# Editing a nanobody against the HTH XrE protein

The starting design is a 114-residue nanobody that sits against helices and adjoining loops of its target, the HTH XrE protein, using all three of its binding loops, CDR1, CDR2 and CDR3. Every structure and outcome here is a computed prediction, with no experiment behind it.

Target sequence: MRFGGEILSIRHYREQSKLLQVDLAKKLDVDQGTISNWERGVTKPYKKYIRKMTRIFGCTEDELLADAPPDQAQ

Starting design: QVQLVESGGGLVQAGGSLRLSCAASGSIGIIFRRGWYRQAPGKQRELVAAINILGNKKYADSVKGRFTLSRDNAKNTVYLQMNSLKPEDTAVYYCNVDDFTDYWGQGTQVTVSS

Numbering runs sequentially along each chain, without an antibody scheme. In the binder's CDR1, Ile30 rests on target Leu19, Asp23 and Lys27, and Phe32 on target Lys27, Arg55 and Ile56. In CDR2, Ile53 and Leu54 both meet target Ser17 and Phe57, with Leu54 also reaching target Tyr13 and Gln16. In CDR3, Asp98 forms a salt bridge with target Arg55. Binder Phe100 lies against target Lys27, Lys52, Arg55 and Ile56, and its backbone hydrogen bonds to that arginine.

Each step edits the parent sequence, meaning the best binder design up to that point.

## Step 1

Does changing Thr101 to Trp in CDR3 make the binder hold the target more tightly?

Result: Seemingly not; its predicted grip loosens greatly, and the edit is dropped. Thr101 has no lasting contact with the target, and the variant cannot be placed with confidence. The contacts do not explain the loss, though a bulky indole ring might disturb the loop's shape.

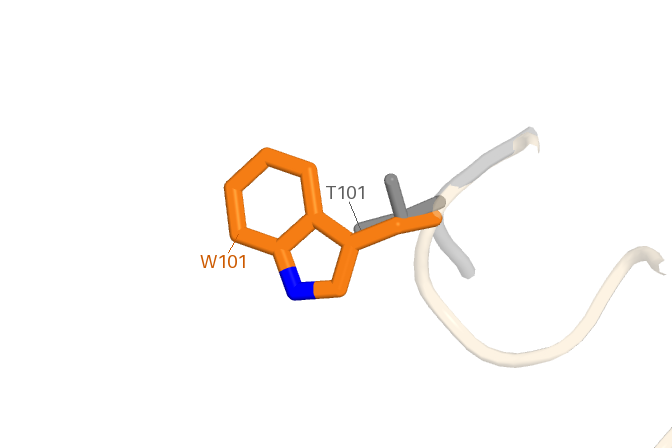
Thr101 to Trp is overlaid on the parent pose, old side chain gray and new orange; target residues, blue in close-ups, are too distant to appear. Throughout, dashed lines are the polar contacts of just the one model drawn; some don't hold up in repeat predictions, and the text doesn't count them.

## Step 2

Is complex formation favoured or disfavoured by Phe32 to Ile in CDR1 with Asp99 to Gly in CDR3?

Result: Strongly disfavoured in the prediction, so neither edit is kept. Phe32 lies against target Lys27, Arg55 and Ile56, while binder Asp99 only grazes that lysine. The variant has no reliable pose. Isoleucine lacks the broad aromatic face and glycine may slacken CDR3, so either could contribute.

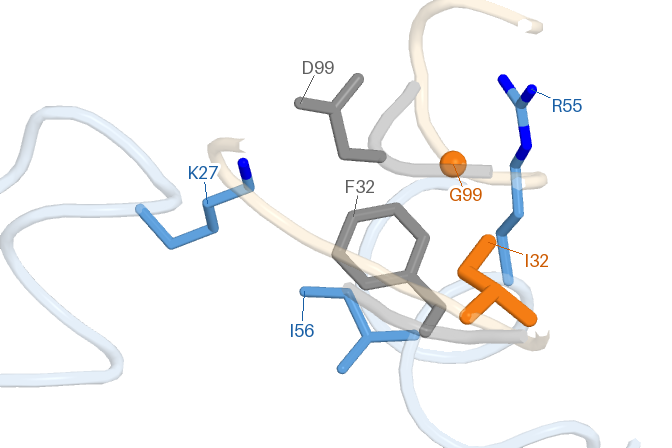
Phe32 to Ile and Asp99 to Gly are overlaid on the parent pose beside target Lys27, Arg55 and Ile56.

## Step 3

Is it correct to say that Leu54 to Val in CDR2 with Asp98 to Gly in CDR3 outperforms the parent sequence?

Result: No; the variant is predicted to underperform badly and is set aside. No dependable arrangement emerges. Valine may be too short to span target Tyr13, Gln16, Ser17 and Phe57 as leucine does, and glycine cannot form the salt bridge to target Arg55. The two effects cannot be separated.

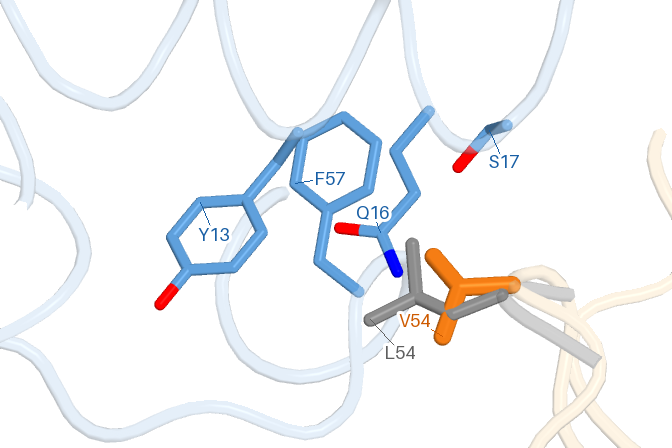
Leu54 to Val is overlaid on the parent pose among target Tyr13, Gln16, Ser17 and Phe57.

## Step 4

Does the binder hold on more tightly with Leu54 to Phe in CDR2 and Phe100 to Ser in CDR3?

Result: Seemingly not; its modelled grip is far looser, and the parent sequence stands. The variant's placement is uncertain. Serine removes the ring that covers target Lys27, Lys52, Arg55 and Ile56, while a new ring at binder position 54 may crowd target Tyr13 and Phe57.

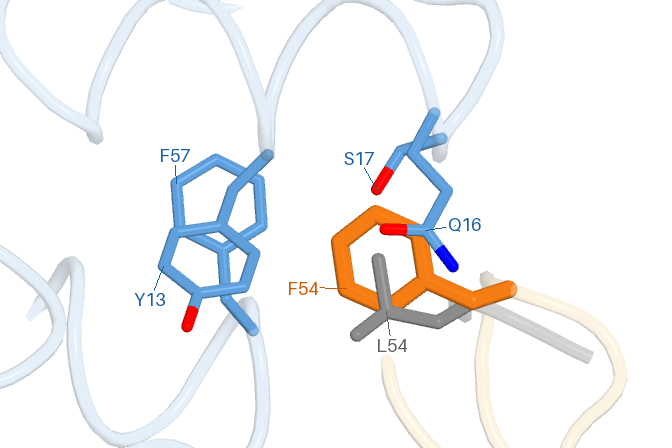
Leu54 to Phe is overlaid on the parent pose near target Tyr13, Gln16, Ser17 and Phe57.

## Step 5

Do Ile30 to Arg in CDR1 and Asp98 to Asn in CDR3 favour or disfavour complex formation?

Result: They heavily disfavour it, as computed, and both are discarded. Ile30 touches target Leu19, Asp23 and Lys27, and binder Asp98 pairs with target Arg55; their replacements cannot be located reliably. Adding a positive charge while removing a negative one plausibly suits this lysine- and arginine-bearing surface poorly.

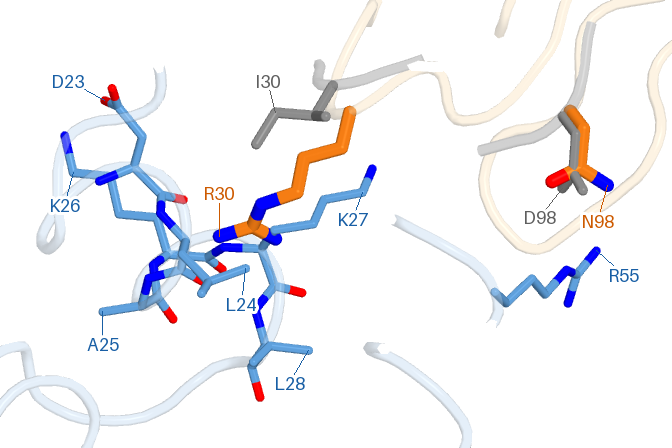
Ile30 to Arg and Asp98 to Asn are overlaid on the parent pose, with target residues including Asp23, Lys27 and Arg55.

## Step 6

Does a variant with Ile30 to Tyr in CDR1 and Leu54 to Tyr in CDR2 outperform the parent sequence?

Result: No; it is expected to bind much more weakly and is not carried forward. No trustworthy pose is found. Ile30's place beside target Leu19, or binder Leu54's beside target Phe57, may be too tight for a large ring with a polar tip.

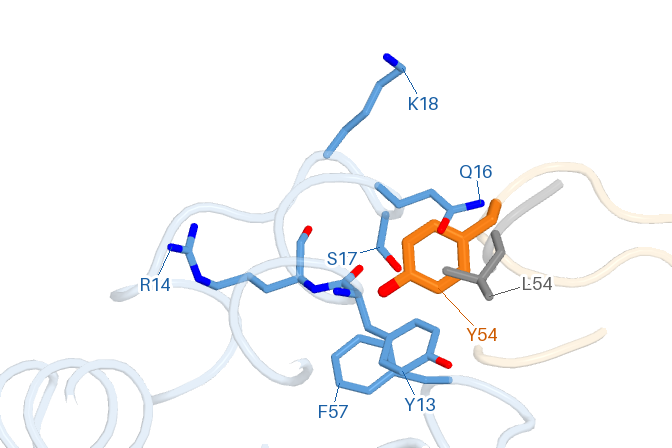
Leu54 to Tyr is overlaid on the parent pose, with target residues including Tyr13, Gln16, Ser17 and Phe57.

## Step 7

Does Asp98 to Gln alone, in CDR3, tighten the hold on the target?

Result: Seemingly not; the predicted hold weakens sharply, and aspartate stays. Glutamine is longer and neutral, so it cannot reproduce the salt bridge to target Arg55, and the variant finds no settled position. This single edit suggests that aspartate's charge, its short reach or both matter here.

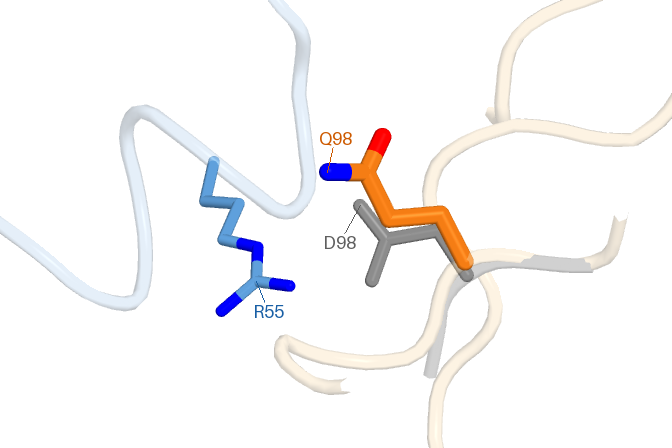
Asp98 to Gln is overlaid on the parent pose next to target Arg55.

## Step 8

Is complex formation favoured or disfavoured by Asp98 to Thr with Asp99 to Asn, both in CDR3?

Result: Strongly disfavoured in the model, leaving the parent sequence unchanged. The edits remove two negative charges, one paired with target Arg55 and one just brushing target Lys27, and no clear pose remains. The loss fits a need for binder Asp98, although the neighbouring edit may add to it.

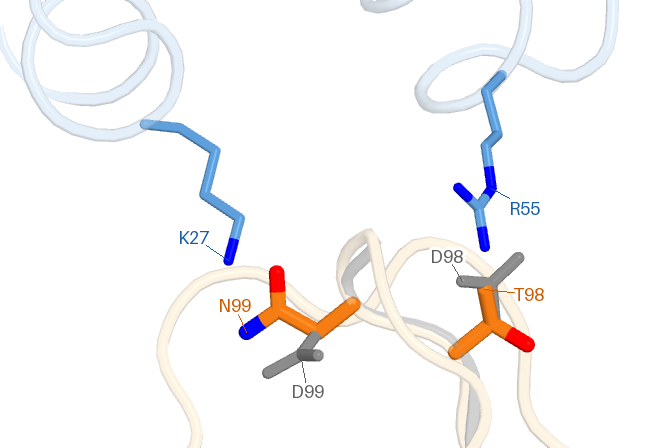
Asp98 to Thr and Asp99 to Asn are overlaid on the parent pose by target Lys27 and Arg55.

## Step 9

Is it correct to say that Gly29 to Ser in CDR1 outperforms the parent sequence?

Result: Yes; it is predicted to bind far better and becomes the parent sequence. Neither residue makes steady contact with the target, so direct contacts do not explain the gain. Serine is less flexible than glycine and may steady CDR1.

Elsewhere, binder Phe32 gains target Leu19, binder Asn52 hydrogen bonds to the backbone of target Phe57, and binder Arg33 comes close to the like-charged target Arg55. Binder Ile30, Phe32 and Phe100 lose their packing against target Lys27, Ile56 and Lys52, respectively.

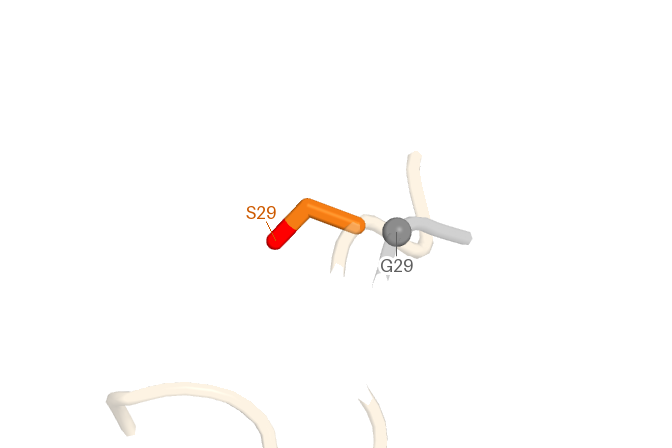
Gly29 to Ser is shown with the earlier binder overlaid on the new pose and no target residue near enough to draw.

## Step 10

Does the binder hold on more tightly with Asn56 to Arg in CDR2 and Asp99 to Ser in CDR3?

Result: Seemingly yes; the computed grip tightens, and both edits are kept. Where binder Asn56 only skims target Phe57 and Gly58, arginine hydrogen bonds to both backbones and rests on the glycine. Binder Asp99 has no steady contact by now, whereas the serine's backbone bonds to target Lys27. Binder Asn52 also gains a bond to the backbone of target Ile56. These polar links probably help, but neither edit can claim the gain alone.

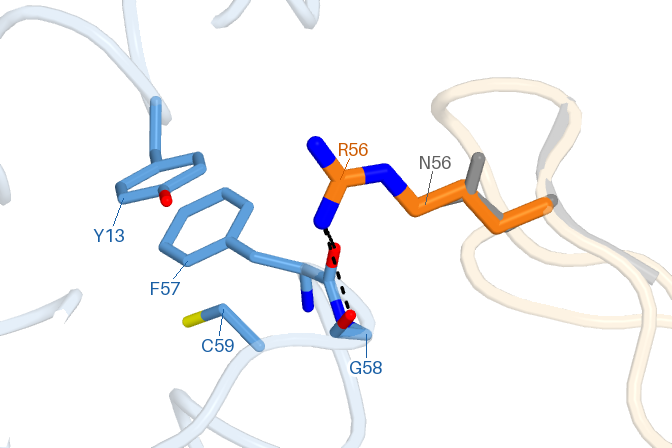
Asn56 to Arg is shown with target Tyr13, Phe57, Gly58 and Cys59.

## Step 11

Does Phe100 to Glu in CDR3 favour or disfavour complex formation?

Result: It greatly disfavours it in the prediction and is rejected. In the current parent sequence, Phe100 lies across target Asp23, Lys26 and Lys27; with glutamate, no convincing pose appears. Although lysines could attract an acid, their hydrocarbon stems seem to prefer a ring, and target Asp23 may repel the new charge.

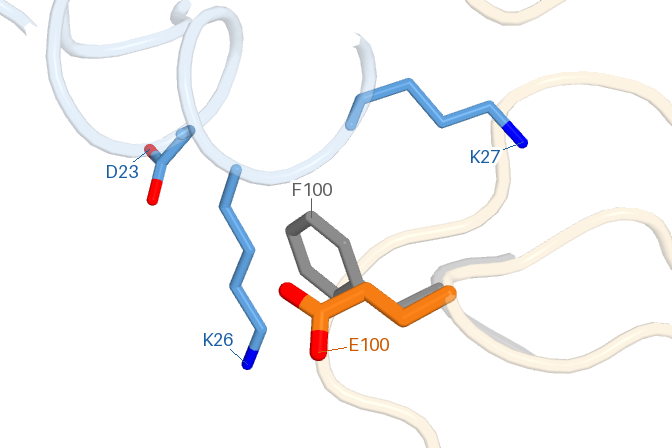
Phe100 to Glu is overlaid on the parent pose against target Asp23, Lys26 and Lys27.

## Step 12

Does the Arg56 to Ser variant, edited in CDR2, outperform the parent sequence?

Result: No; predicted performance is about on par, and arginine stays. Serine gives up the hydrogen bonds to the backbone of target Phe57 and Gly58, keeping only a faint touch on the glycine. Those bonds apparently add little here, perhaps because fixing a long, flexible side chain in place offsets their benefit.

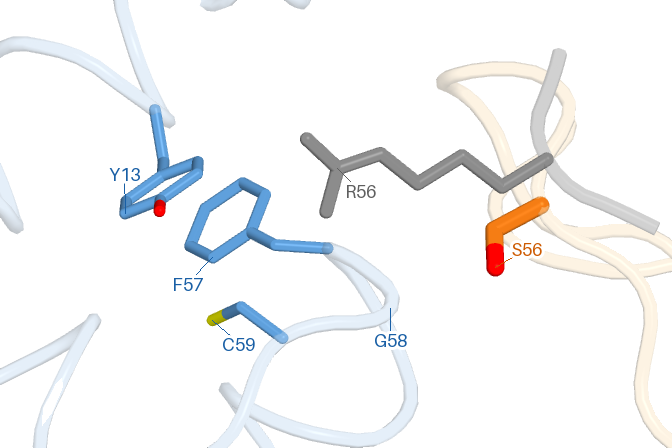
Arg56 to Ser is shown beside target Tyr13, Phe57, Gly58 and Cys59.

## Step 13

Does Phe100 to Val in CDR3 give a tighter hold on the target?

Result: Seemingly not; the modelled grip loosens, so phenylalanine remains. Valine keeps contact with target Lys26 but misses target Asp23 and Lys27. The loss is milder than with glutamate, suggesting that a nonpolar side chain helps but must be large to cover this stretch of helix.

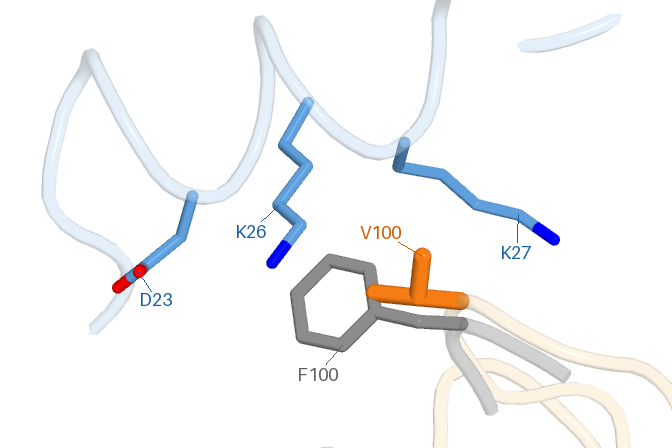
Phe100 to Val is shown with target Asp23, Lys26 and Lys27.

## Step 14

Is complex formation favoured or disfavoured by Ile53 to Phe in CDR2?

Result: Strongly disfavoured, as computed, and the edit is dropped. Ile53 now nestles among target Ser17, Leu19 and Ile56, while the variant cannot be positioned with any certainty. Both side chains are hydrophobic, so the ring's size and shape are the likelier problem.

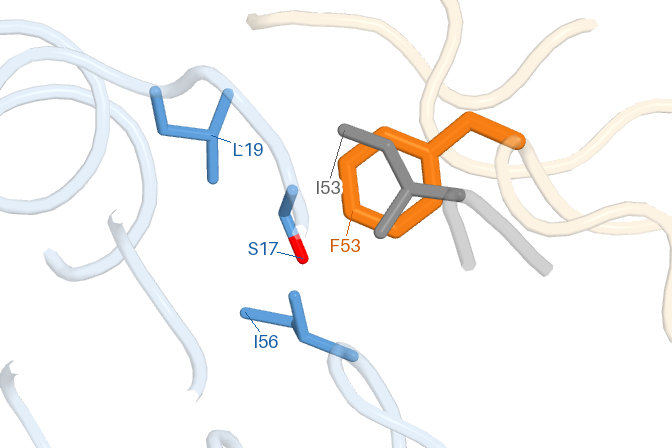
Ile53 to Phe is shown among target Ser17, Leu19 and Ile56.

## Step 15

Is it correct to say that Ile53 to Asn with Leu54 to Asn, both in CDR2, outperforms the parent sequence?

Result: No; the pair is predicted to underperform and is not kept. Asn53 touches target Ser17 and hydrogen bonds to its backbone, but loses target Leu19 and Ile56. Binder Asn54 bonds to target Gln16 and the backbone of target Phe57, yet packs only against the glutamine. Binder Asn52 swaps its bond to the target backbone at Phe57 for one at Arg55. The new hydrogen bonds apparently do not repay the lost nonpolar packing.

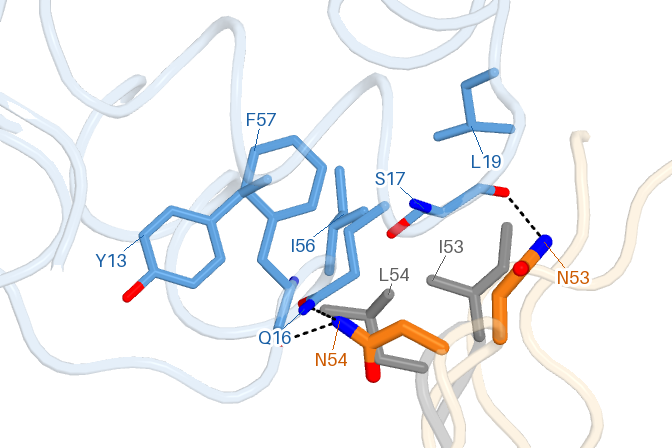
Ile53 to Asn and Leu54 to Asn are shown with target Tyr13, Gln16, Ser17, Leu19, Ile56 and Phe57.

## Step 16

Does the binder hold on more tightly with Leu54 to Glu in CDR2?

Result: Seemingly not; the expected grip is far weaker, and leucine stays. Its packing against target Tyr13, Gln16, Ser17 and Phe57 gives way to an unresolved pose. Partly burying a charge there, with no positive partner among those residues, is probably costly.

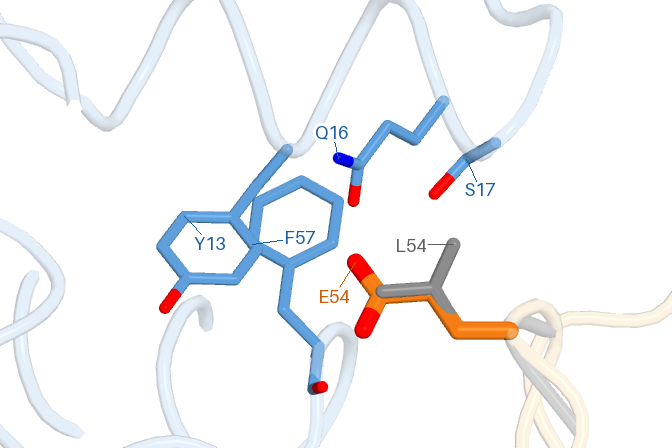
Leu54 to Glu is overlaid on the parent pose beside target Tyr13, Gln16, Ser17 and Phe57.

## Step 17

Does Asn52 to Ser in CDR2 favour or disfavour complex formation?

Result: It favours it in the prediction and joins the parent sequence. Asparagine hydrogen bonds to the backbone of target Ile56 and Phe57; serine keeps the Phe57 bond and also packs against that residue. Binder Ile53 gains contact with target Phe57 and a backbone-to-backbone hydrogen bond with target Ile56, while binder Arg56 forms a salt bridge with target Glu63. The smaller side chain may let CDR2 settle closer.

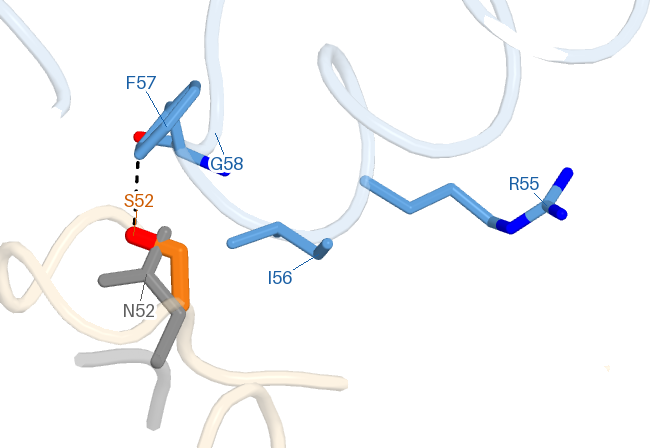
Asn52 to Ser is shown with target Arg55, Ile56, Phe57 and Gly58.

## Step 18

Does Phe32 to Ile alone, in CDR1, outperform the parent sequence?

Result: No; its computed binding is far poorer, and phenylalanine is retained. The ring now spans target Leu19, Lys27 and Ile56, and no credible pose survives its replacement. Isoleucine probably cannot cover the same area. This edit could therefore account for the loss in step 2, although the parent sequence there differs.

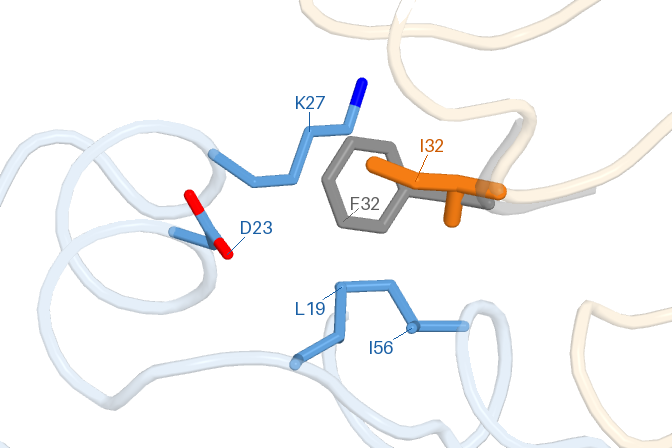
Phe32 to Ile is shown near target Leu19, Asp23, Lys27 and Ile56.

## Step 19

Do Ser52 to Asn and Arg56 to Lys, both in CDR2, tighten the hold on the target?

Result: Seemingly not; the predicted grip loosens, and neither edit is kept. Asparagine again bonds to the backbone of target Ile56 and Phe57. Lysine preserves the contacts with target Gly58 but lacks the salt bridge to target Glu63. Binder Ile53 loses its backbone bond to target Ile56 and its contact with target Phe57, and binder Leu54 loses target Tyr13. Reversing step 17 may be enough to explain the decline, so lysine's share is unknown.

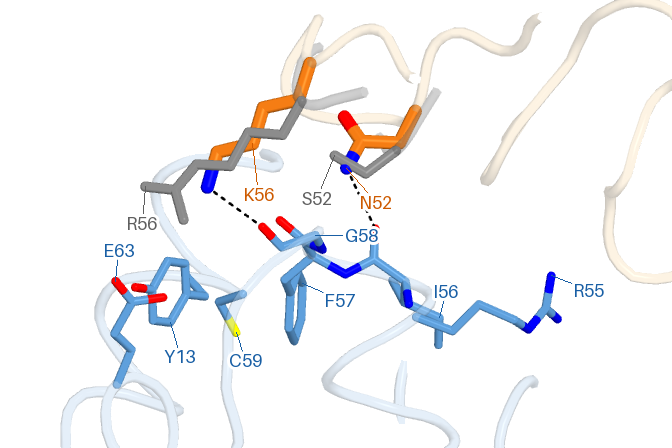
Ser52 to Asn and Arg56 to Lys are shown with target residues including Tyr13, Ile56, Phe57, Gly58 and Glu63.

## What this target wants from a binder

The best design overall comes from step 17 and is predicted to bind far better than the start, with a confidently modelled interface. It carries Gly29 to Ser, Asn52 to Ser, Asn56 to Arg and Asp99 to Ser.

Final design: QVQLVESGGGLVQAGGSLRLSCAASGSISIIFRRGWYRQAPGKQRELVAAISILGRKKYADSVKGRFTLSRDNAKNTVYLQMNSLKPEDTAVYYCNVDSFTDYWGQGTQVTVSS

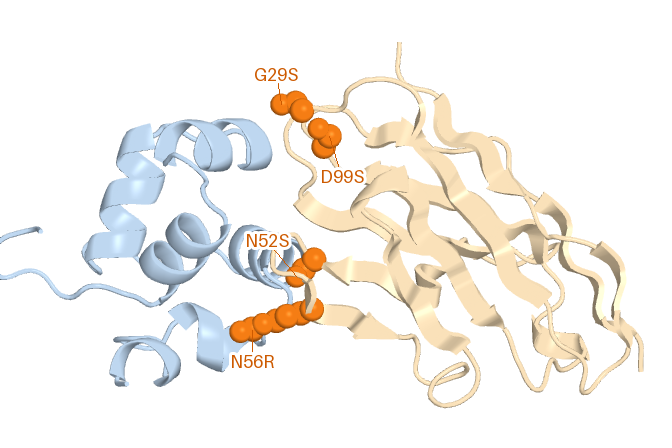
The whole final complex shows the target in pale blue, the binder in pale orange and the side chains that differ from the start as orange spheres.

The predictions favour a nonpolar core with well-matched shapes. Binder Phe32 and Phe100 supply aromatic faces around target Lys27, with binder Ile30 nearby on target Leu19 and Asp23. Binder Ile53 and Leu54 supply medium-sized aliphatic side chains against target Ser17 and Phe57.

Around that core, they favour serine at binder position 52, close to the target backbone, and at position 29, which seems to act indirectly. Aspartate is preferred at binder position 98, although it is tested only while paired with target Arg55 and ends up paired with target Lys27. Binder Arg56 and Ser99 help when introduced together, but neither is shown to be essential.

The changes to avoid in the binder, as modelled, are shrinking either phenylalanine, putting a ring at position 53, making positions 53 and 54 both polar, placing an acid at 54 or 100, neutralising Asp98 and putting tryptophan at 101. Rings at 54, and arginine or tyrosine at 30, also look unpromising, though they appear only alongside other edits.